The target is a DUF4145 domain-containing protein from Mycobacteriales.

Target sequence: MNVSAPVFLHFAQQILDGSVQVEHSQTARAAAFLARQALEELVDERCAQIGPNLDRATMTSKLIILRVLGDEPDAEAAASAWHGLSHACHHHAYELAPTAEEVRHLCRQVAGLLG

Starting antibody Fv, numbered sequentially along each chain: VH: QVQLQQSGAELMNPGASVKISCKSTGYTFTDYYMEWVKQRPGHGLEWMGEIYPKDGSTNHNEKFKGKAIFTADASSNTAYMELSSLTSEDSAVYYCARLLSSLDYGLDYWGQGTLVTVSA VL: DVLMTQTPLSLPVSLGDQASISCRSSQTLLQSLLTTSNEWYLQKPGQSPKLLIYKDSNRASGVPDRVSGSGSGTDFTLKISRVEAEDLGVYYCFQRTLARGTFGGGTKLEIK

The two are predicted to dock like this:
């Protein structure tokens, strides 16, 4: 059982709801970072359940393994969330910043993987 | 005016599949989650899951994972639920309902319900 | 899974009475971290459910002041200060987490 992913999602939710104060311009990015950490934990847990430990593999490799050897709908959900969260965490100056609403949606996608 | 119009009643054989539609009007379909609720006689309401039409992402009650598939067609503003491997336990009224918003929650508009009857 | 206990199952009243309906959820510490909304719905015979209360105590549009929700977390209550004929039907509580939700078993509010 993964106990850290729900904690990361809880704090992301508190930042988005305003219960935990951060700089306004950083609200969505901070929440996205926490949700991405939750997703990494959940993907690691799923990969460990189906095969050898892949501590050194990239997230892309883990997602491929999950698609091929694991549950395909879960793998598609994880890949979609990973793409959106990576964009939200690392957007370039010429891109639109993520909205709190977009990140909240991504948090719901990650929470759906808690099983 | 927000309206959710569901497809008509279905009489099905055991083992078959059925697809229920929920057509939305009066709002921007892709901006709101659509949730699905089951009501068996004598069993009350049961949350089945949801779809976000903008990107097709879904969440399920674990009980219905593998039983129900949620899809959405943005070009027709229609959400769908497909039930597979029907048994008598799937005989129920099924509702679609719109989630108020990602911030406020609550199912503020409901379809009229679709009766599915699975014959013995 | 969250277990919802809704009491009473049936609540016979006279018009003008005060009514109170209770819900309690059984959730793990991890599930409690993800709880976002406690909601109440009314279903009248032959109708779809209607939202009464969301996010614990907010009244939905068109819901009269005599209907109120209170509580949070695992315990929440719906109160009707003076029951009218339009209030009769089956009441359902609902606890929502980030990605899931669970209805209570229902309470039938009916005339004695």
């Amino acid at each position: 059982m993964n106990v850290s992913a729900p904690v990361f999602l809880h704090f992301a939710q508190q930042i988005l709801d305003g219960s935990v104060q951060v700089e306004h311009s950083q609200t969505a990015r901070a929440a996205a970072f926490l949700a991405r950490q939750a997703l990494e934990e959940l993907v690691d847990e799923r990969c460990a359940q189906i095969g050898p430990n892949l501590d050194r593999a990239t997230m892309t490799s883990k997602l491929i393994i999950l698609r091929v050897l694991g549950d395909e709908p879960d793998a598609e959900a994880a890949a979609s969330a990973w793409h959106g969260l990576s964009h939200a965490c690392h957007h370039h100056a010429y891109e639109l910043a993520p909205t709190a609403e977009e990140v909240r949606h991504l948090c719901r996608q990650v929470a759906g993987l808690l099983g | 005016q927000v309206q959710l119009q569901q497809s008509g009643a279905e009489l099905m054989n055991p083992g078959a599949s059925v697809k229920i539609s929920c057509k939305s009007t009066g709002y921007t379909f892709t901006d709101y989650y659509m949730e699905w609720v089951k009501q068996r006689p004598g069993h009350g309401l049961e949350w089945m899951g949801e779809i976000y039409p903008k990107d097709g992402s879904t969440n399920h009650n674990e009980k219905f994972k593998g039983k129900a598939i949620f899809t959405a067609d943005a070009s027709s503003n229609t959400a769908y639920m497909e039930l597979s491997s029907l048994t008598s336990e799937d005989s129920a009224v099924y509702y679609c309902a719109r989630l108020l918003s990602s911030l406020d929650y609550g199912l503020d508009y409901w379809g009229q319900g679709t009766l599915v009857t699975v014959s013995a | 899974d969250v277990l919802m206990t809704q009491t009473p199952l049936s609540l016979p009243v006279s018009l003008g009475d005060q009514a109170s309906i209770s819900c309690r959820s059984s959730q793990t510490l991890l599930q409690s971290l993800l709880t976002t909304s406690n909601e109440w719905y009314l279903q009248k015979p032959g109708q779809s459910p209607k939202l009464l209360i969301y996010k614990d105590s907010n009244r939905a549009s068109g819901v009269p002041d005599r209907v109120s929700g209170s509580g949070s977390g695992t315990d929440f209550t719906l109160k009707i200060s003076r029951v009218e004929a339009e209030d009769l039907g089956v009441y359902y509580c609902f606890q929502r987490t980030l990605a899931r939700g669970t209805f209570g078993g229902g309470t039938k509010l009916e005339i004695k």

Every statement about binding rests on a prediction, and the structures too are computed rather than measured.

## Design 1

VH Tyr33 hydrogen-bonds to target His105 and Arg108, and VH Glu50 forms a salt bridge with that arginine. Does VH Tyr33Trp/Glu50Lys favour binding or disfavour it?

It strongly disfavours predicted binding, so the starting design remains the reference, the best so far. No reliable bound structure emerges. Lysine may repel Arg108 and tryptophan lacks tyrosine's hydroxyl, but their effects cannot be separated.

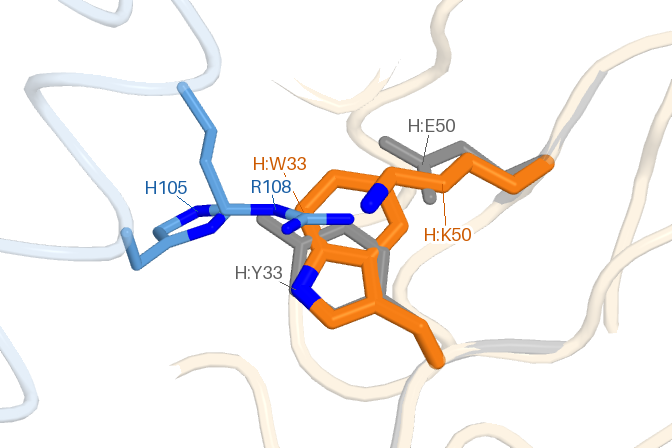
VH Tyr33Trp/Glu50Lys is overlaid on the reference pose near target His105 and Arg108, with old side chains gray, new ones orange and target residues blue. In every panel, a dashed line is a polar contact in that particular model; the description keeps to bonds found in a majority of the models.

## Design 2

VH Ser57, in CDR-H2, rests against target Gln109. Does Ser57Asn give better affinity than the reference has?

No, predicted affinity is about equal, and serine stays. Asparagine, also neutral and polar, keeps the Gln109 contact, while VL Arg100 loses its packing against target Gly112.

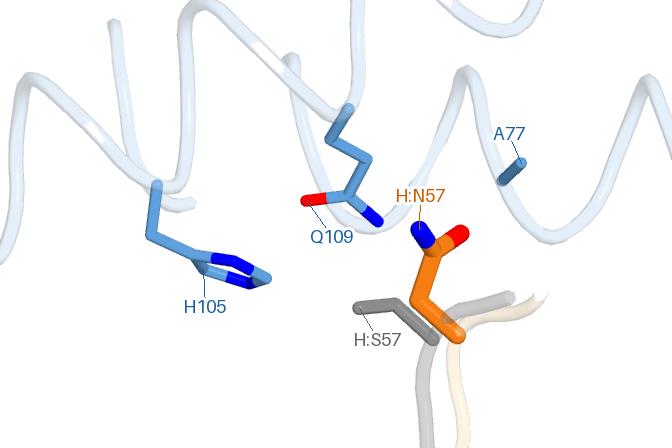
VH Ser57Asn is shown with target Ala77, His105 and Gln109.

## Design 3

VH Asn59 only grazes target Arg108 and Gly112. VL Leu33 lies against target Val7 and His10, with a backbone hydrogen bond to the latter. What would you expect VH Asn59Asp/VL Leu33Phe to do to binding strength?

Probably weaken it greatly, by the prediction, and neither is kept. The binder's placement becomes uncertain. Phenylalanine may fit poorly against the target helix, though the new negative charge could also be responsible.

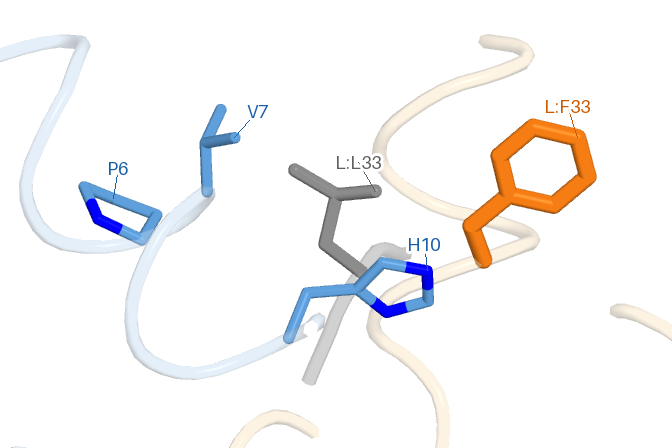
VL Leu33Phe is overlaid on the reference pose near target Pro6, Val7 and His10.

## Design 4

VH Tyr33Arg replaces the CDR-H1 ring that leans on target Arg108 and hydrogen-bonds to it and His105. Is binding favoured or disfavoured?

Predicted binding is heavily disfavoured, so tyrosine stays. There is no dependable pose, but removing the ring and placing a positive charge beside Arg108 are both plausible costs.

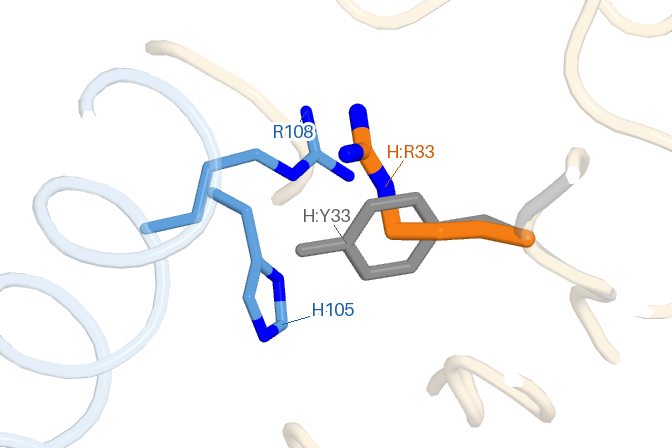
VH Tyr33Arg is overlaid on the reference pose beside target His105 and Arg108.

## Design 5

VH Ser57Thr/VL Leu33Ser alters the serine touching target Gln109 and the leucine covering target Val7 and His10. Does affinity improve on the reference?

No, predicted affinity is far poorer, and the pair is dropped. No trustworthy complex is modelled. Serine seems too small and polar to replace leucine's packing, although threonine's added branch may also matter.

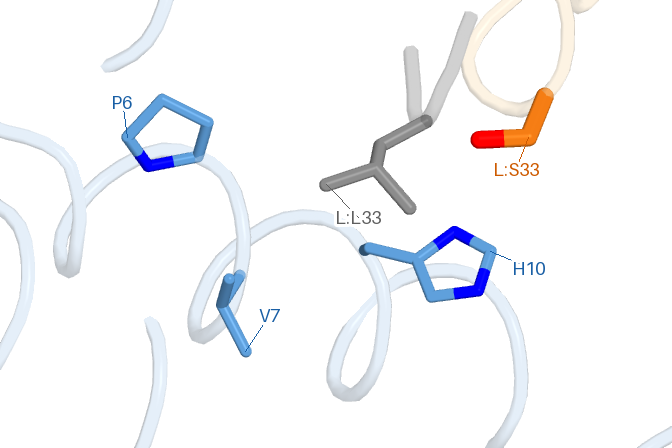
VL Leu33Ser is overlaid on the reference pose near target Pro6, Val7 and His10.

## Design 6

VH Tyr52, in CDR-H2, sits against target His105. What, if anything, should Tyr52Ile do to binding strength?

It is expected to weaken it sharply, and the reference stands. The new contacts are uncertain, but a shorter, branched side chain probably cannot supply the flat surface that tyrosine offers the histidine ring.

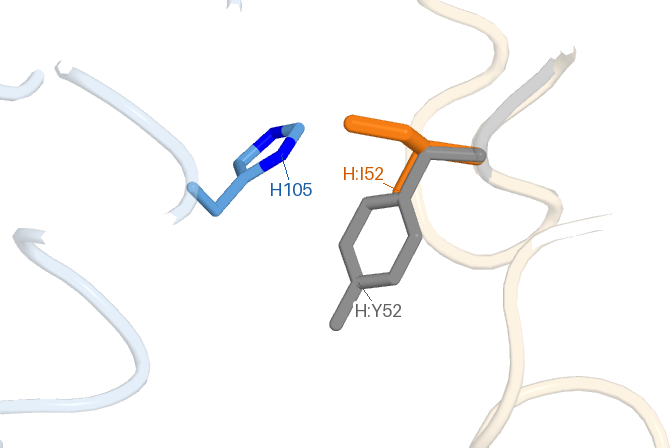
VH Tyr52Ile is overlaid on the reference pose beside target His105.

## Design 7

VH Asp55, in the same loop, hydrogen-bonds to target His105. Does Asp55Gly favour binding or disfavour it?

It greatly disfavours modelled binding and is discarded. No convincing pose is found. Glycine has no side chain to make that bond and may also loosen the loop.

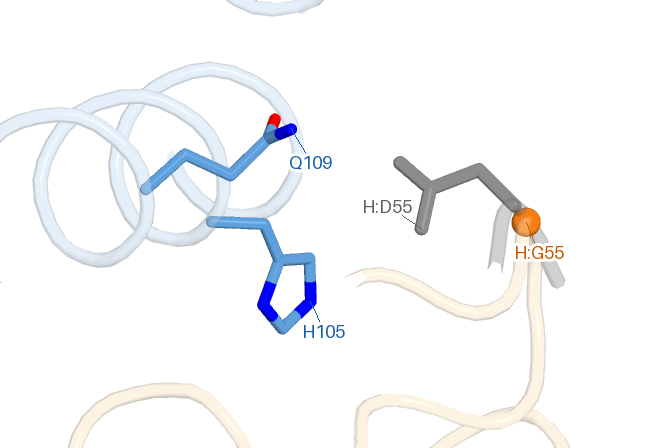
VH Asp55Gly is shown with target His105 and Gln109.

## Design 8

VH Ser57Asp puts an acid where serine meets target Gln109. Does it give better affinity than the reference?

No, computed affinity is much poorer, and serine is retained. The binder cannot be placed reliably. Since the similarly sized asparagine is tolerated, negative charge is the likely problem.

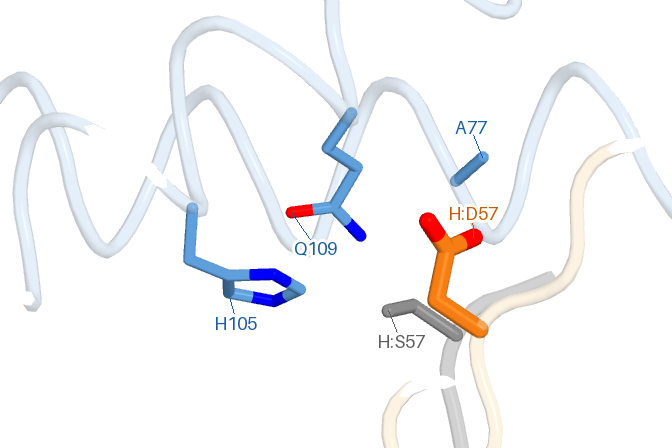
VH Ser57Asp is shown with target Ala77, His105 and Gln109.

## Design 9

VH Ser102, in CDR-H3, hydrogen-bonds to target Glu101. How would you expect Ser102Thr to affect binding strength?

It is predicted to strengthen it, and this design becomes the reference. Threonine still bonds to Glu101 and now also touches target Arg104 and Arg108. Its extra methyl group probably adds packing without sacrificing the hydroxyl.

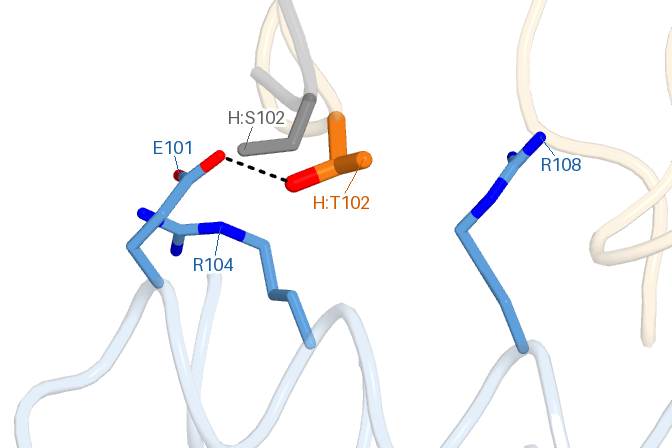
VH Ser102Thr is shown with target Glu101, Arg104 and Arg108.

## Design 10

VL Thr35, in CDR-L1, has no consistent contact with the target. Does Thr35Ile favour binding or disfavour it?

It favours predicted binding and is carried forward. Isoleucine makes no lasting contact either, so the contacts do not explain the gain. An effect on loop shape is one possibility.

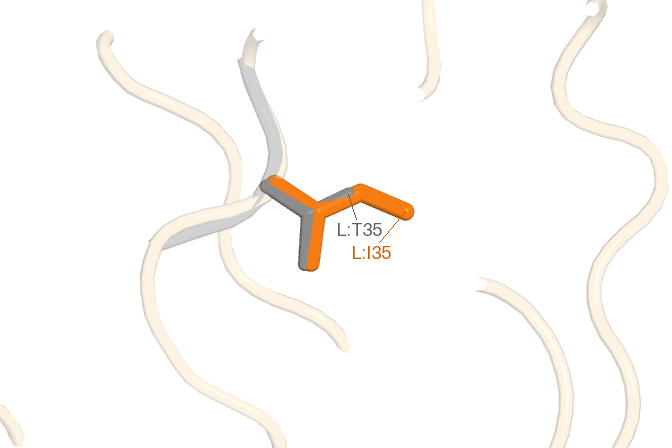
VL Thr35Ile is shown with no target residue near enough to draw.

## Design 11

VL Arg100, in CDR-L3, lies against target Gly112 and hydrogen-bonds to its backbone. Does Arg100Tyr give better affinity than the reference has?

No, predicted affinity is poorer, and arginine stays. Tyrosine does not hold on to the target. Elsewhere, VH Tyr105 gains a hydrogen bond to target Gln13 and VL Leu30 reaches target Met1, but these apparently cannot offset the loss at Gly112.

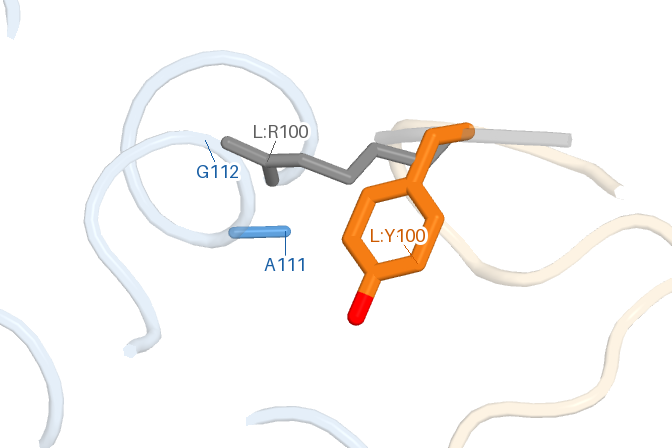
VL Arg100Tyr is shown with target Ala111 and Gly112.

## Design 12

VL Arg100Asp shortens the side chain that bonds to target Gly112 and reverses its charge. What would you expect for binding strength?

Probably weaker binding, according to the prediction, leaving the reference unchanged. Aspartate, like tyrosine, makes no persistent contact. Both results suggest that arginine's reach and hydrogen-bond donors suit this stretch of target backbone.

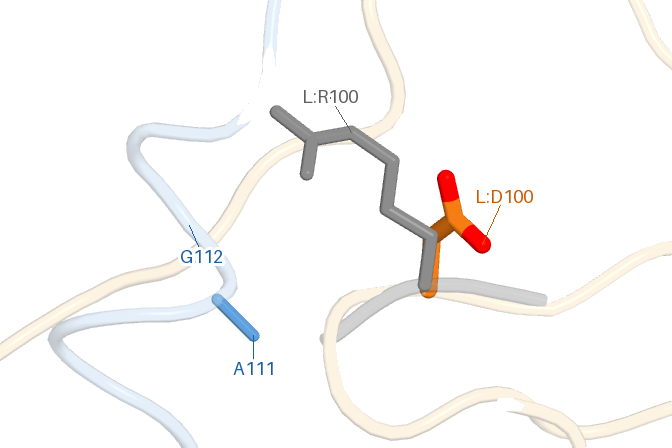
VL Arg100Asp is shown with target Ala111 and Gly112.

## Design 13

In CDR-H3, VH Leu99 only brushes target Arg108, and VH Tyr105 skims target Gln13, Arg104 and Arg108. Does VH Leu99Glu/Tyr105Met favour binding or disfavour it?

It favours modelled binding, and both substitutions join the reference. VH Glu99 forms a salt bridge with Arg108, and VH Met105 settles against that arginine. VH Thr102 gains hydrogen bonds to the backbone of target Glu101 and, through its own backbone, to Arg104 and Arg108. VH Lys65 loses its salt bridge with target Asp74, and VL Leu98 leaves target Cys107. Better charge pairing and packing around Arg108 probably outweigh these losses, though neither substitution can be credited alone.

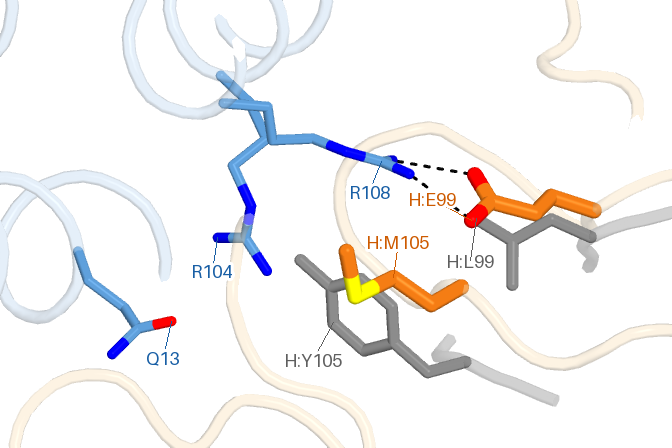
VH Leu99Glu/Tyr105Met is shown with target Gln13, Arg104 and Arg108.

## Design 14

VH Tyr33 now hydrogen-bonds to target His105 and rests on it and Arg108. VL Leu98 contacts target Arg104, Arg108 and Ala111, its backbone bonding to Arg108. Does VH Tyr33Asn/VL Leu98Trp improve affinity over the reference?

No, predicted affinity is far poorer, and both are set aside. The bound arrangement is unresolved. Asparagine may be too short to replace tyrosine, tryptophan may crowd the target helix, or both.

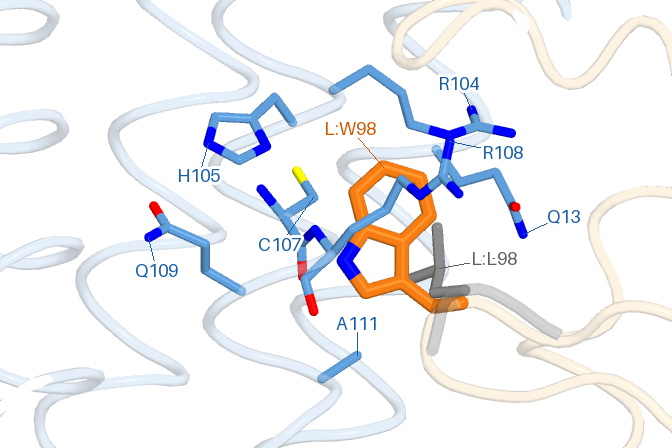
VL Leu98Trp is overlaid on the reference pose among target residues including Arg104, Arg108 and Ala111.

## Design 15

VH Thr102 hydrogen-bonds to target Glu101, Arg104 and Arg108 and nestles against Arg104. What should Thr102Asp do to binding strength, if anything?

It is expected to weaken it severely, so threonine stays. Aspartate presses against the likewise negative Glu101 and the hydrogen bonds disappear. Neighbouring VH Leu103 also loses its hold on Glu101 and Arg104, suggesting that repulsion displaces the loop.

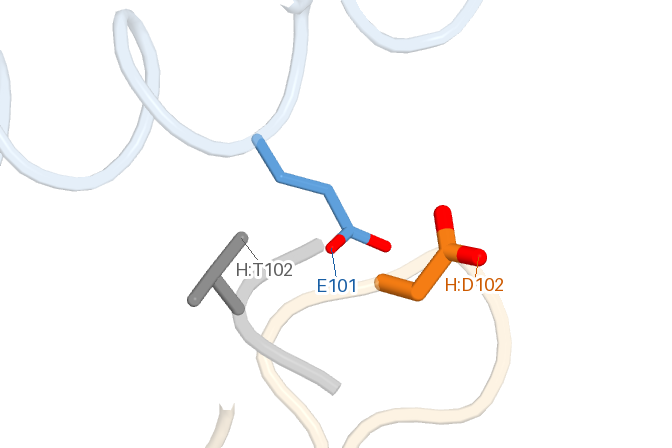
VH Thr102Asp is shown beside target Glu101, with the reference binder overlaid on the new pose.

## Design 16

VH Tyr33 engages target His105 and Arg108, while VL Leu30 touches target Met1 and Pro6. Does VH Tyr33Met/VL Leu30Met favour binding or disfavour it?

It strongly disfavours predicted binding, and neither is kept. VH Met33 retains only Arg108, and VL Met30 contacts target Pro6 and Val7. VH Ser57 gains a hydrogen bond to His105, but VH Thr102 loses its bonds to target Glu101 and Arg108, and VH Met105 leaves Arg108. Losing tyrosine is a likely cause, consistent with its other replacements, though the VL substitution may contribute.

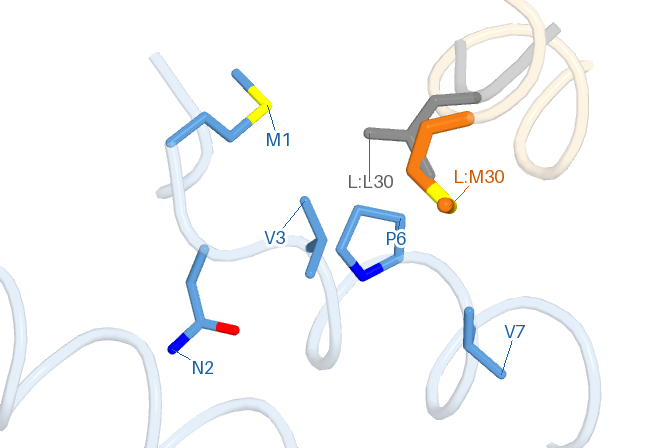
VL Leu30Met is shown with target residues including Met1, Pro6 and Val7.

## What this target wants

The best overall is Design 13, which carries VH Leu99Glu/Ser102Thr/Tyr105Met and VL Thr35Ile. It is predicted to bind far better than the start, with a confidently modelled interface.

Final sequence: VH: QVQLQQSGAELMNPGASVKISCKSTGYTFTDYYMEWVKQRPGHGLEWMGEIYPKDGSTNHNEKFKGKAIFTADASSNTAYMELSSLTSEDSAVYYCARELSTLDMGLDYWGQGTLVTVSA VL: DVLMTQTPLSLPVSLGDQASISCRSSQTLLQSLLITSNEWYLQKPGQSPKLLIYKDSNRASGVPDRVSGSGSGTDFTLKISRVEAEDLGVYYCFQRTLARGTFGGGTKLEIK

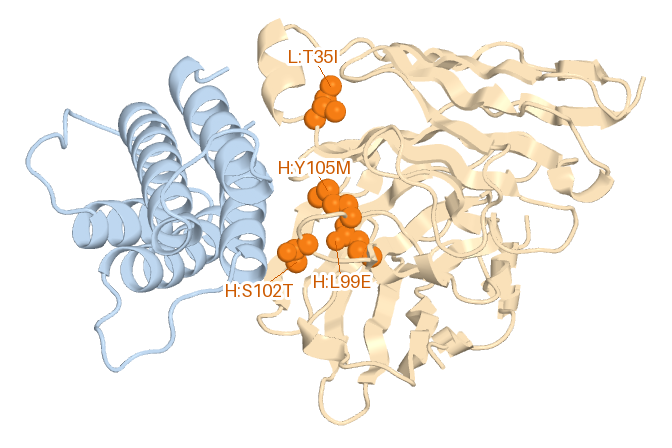
The whole final complex shows the target in pale blue and the binder in pale orange, with side chains that differ from the start as orange spheres.

The predictions favour a binder built around target Arg108 and His105. Arg108 takes acidic partners at VH 50 and 99, with packing from VH Tyr33, VH Met105 and VL Leu98. His105 prefers the aromatic rings of VH Tyr33 and Tyr52 and a hydrogen bond from VH Asp55. Near target Glu101 and Arg104, a neutral threonine at VH 102 does best, beside VH Leu103.

VL leucines 30, 33 and 34 give the target's N-terminal region a hydrophobic surface, and a long hydrogen-bond donor at VL 100 reaches the backbone of target Gly112. Isoleucine is favoured at VL 35 for no clear reason, and VH 57 accepts serine or asparagine.

The predictions argue against acids at VH 57, VH 102 or VL 100, against adding positive charge beside target Arg108, and against removing the side chains around target His105. Replacing VL Leu33 or Leu98 also looks risky, though that evidence comes only from paired substitutions.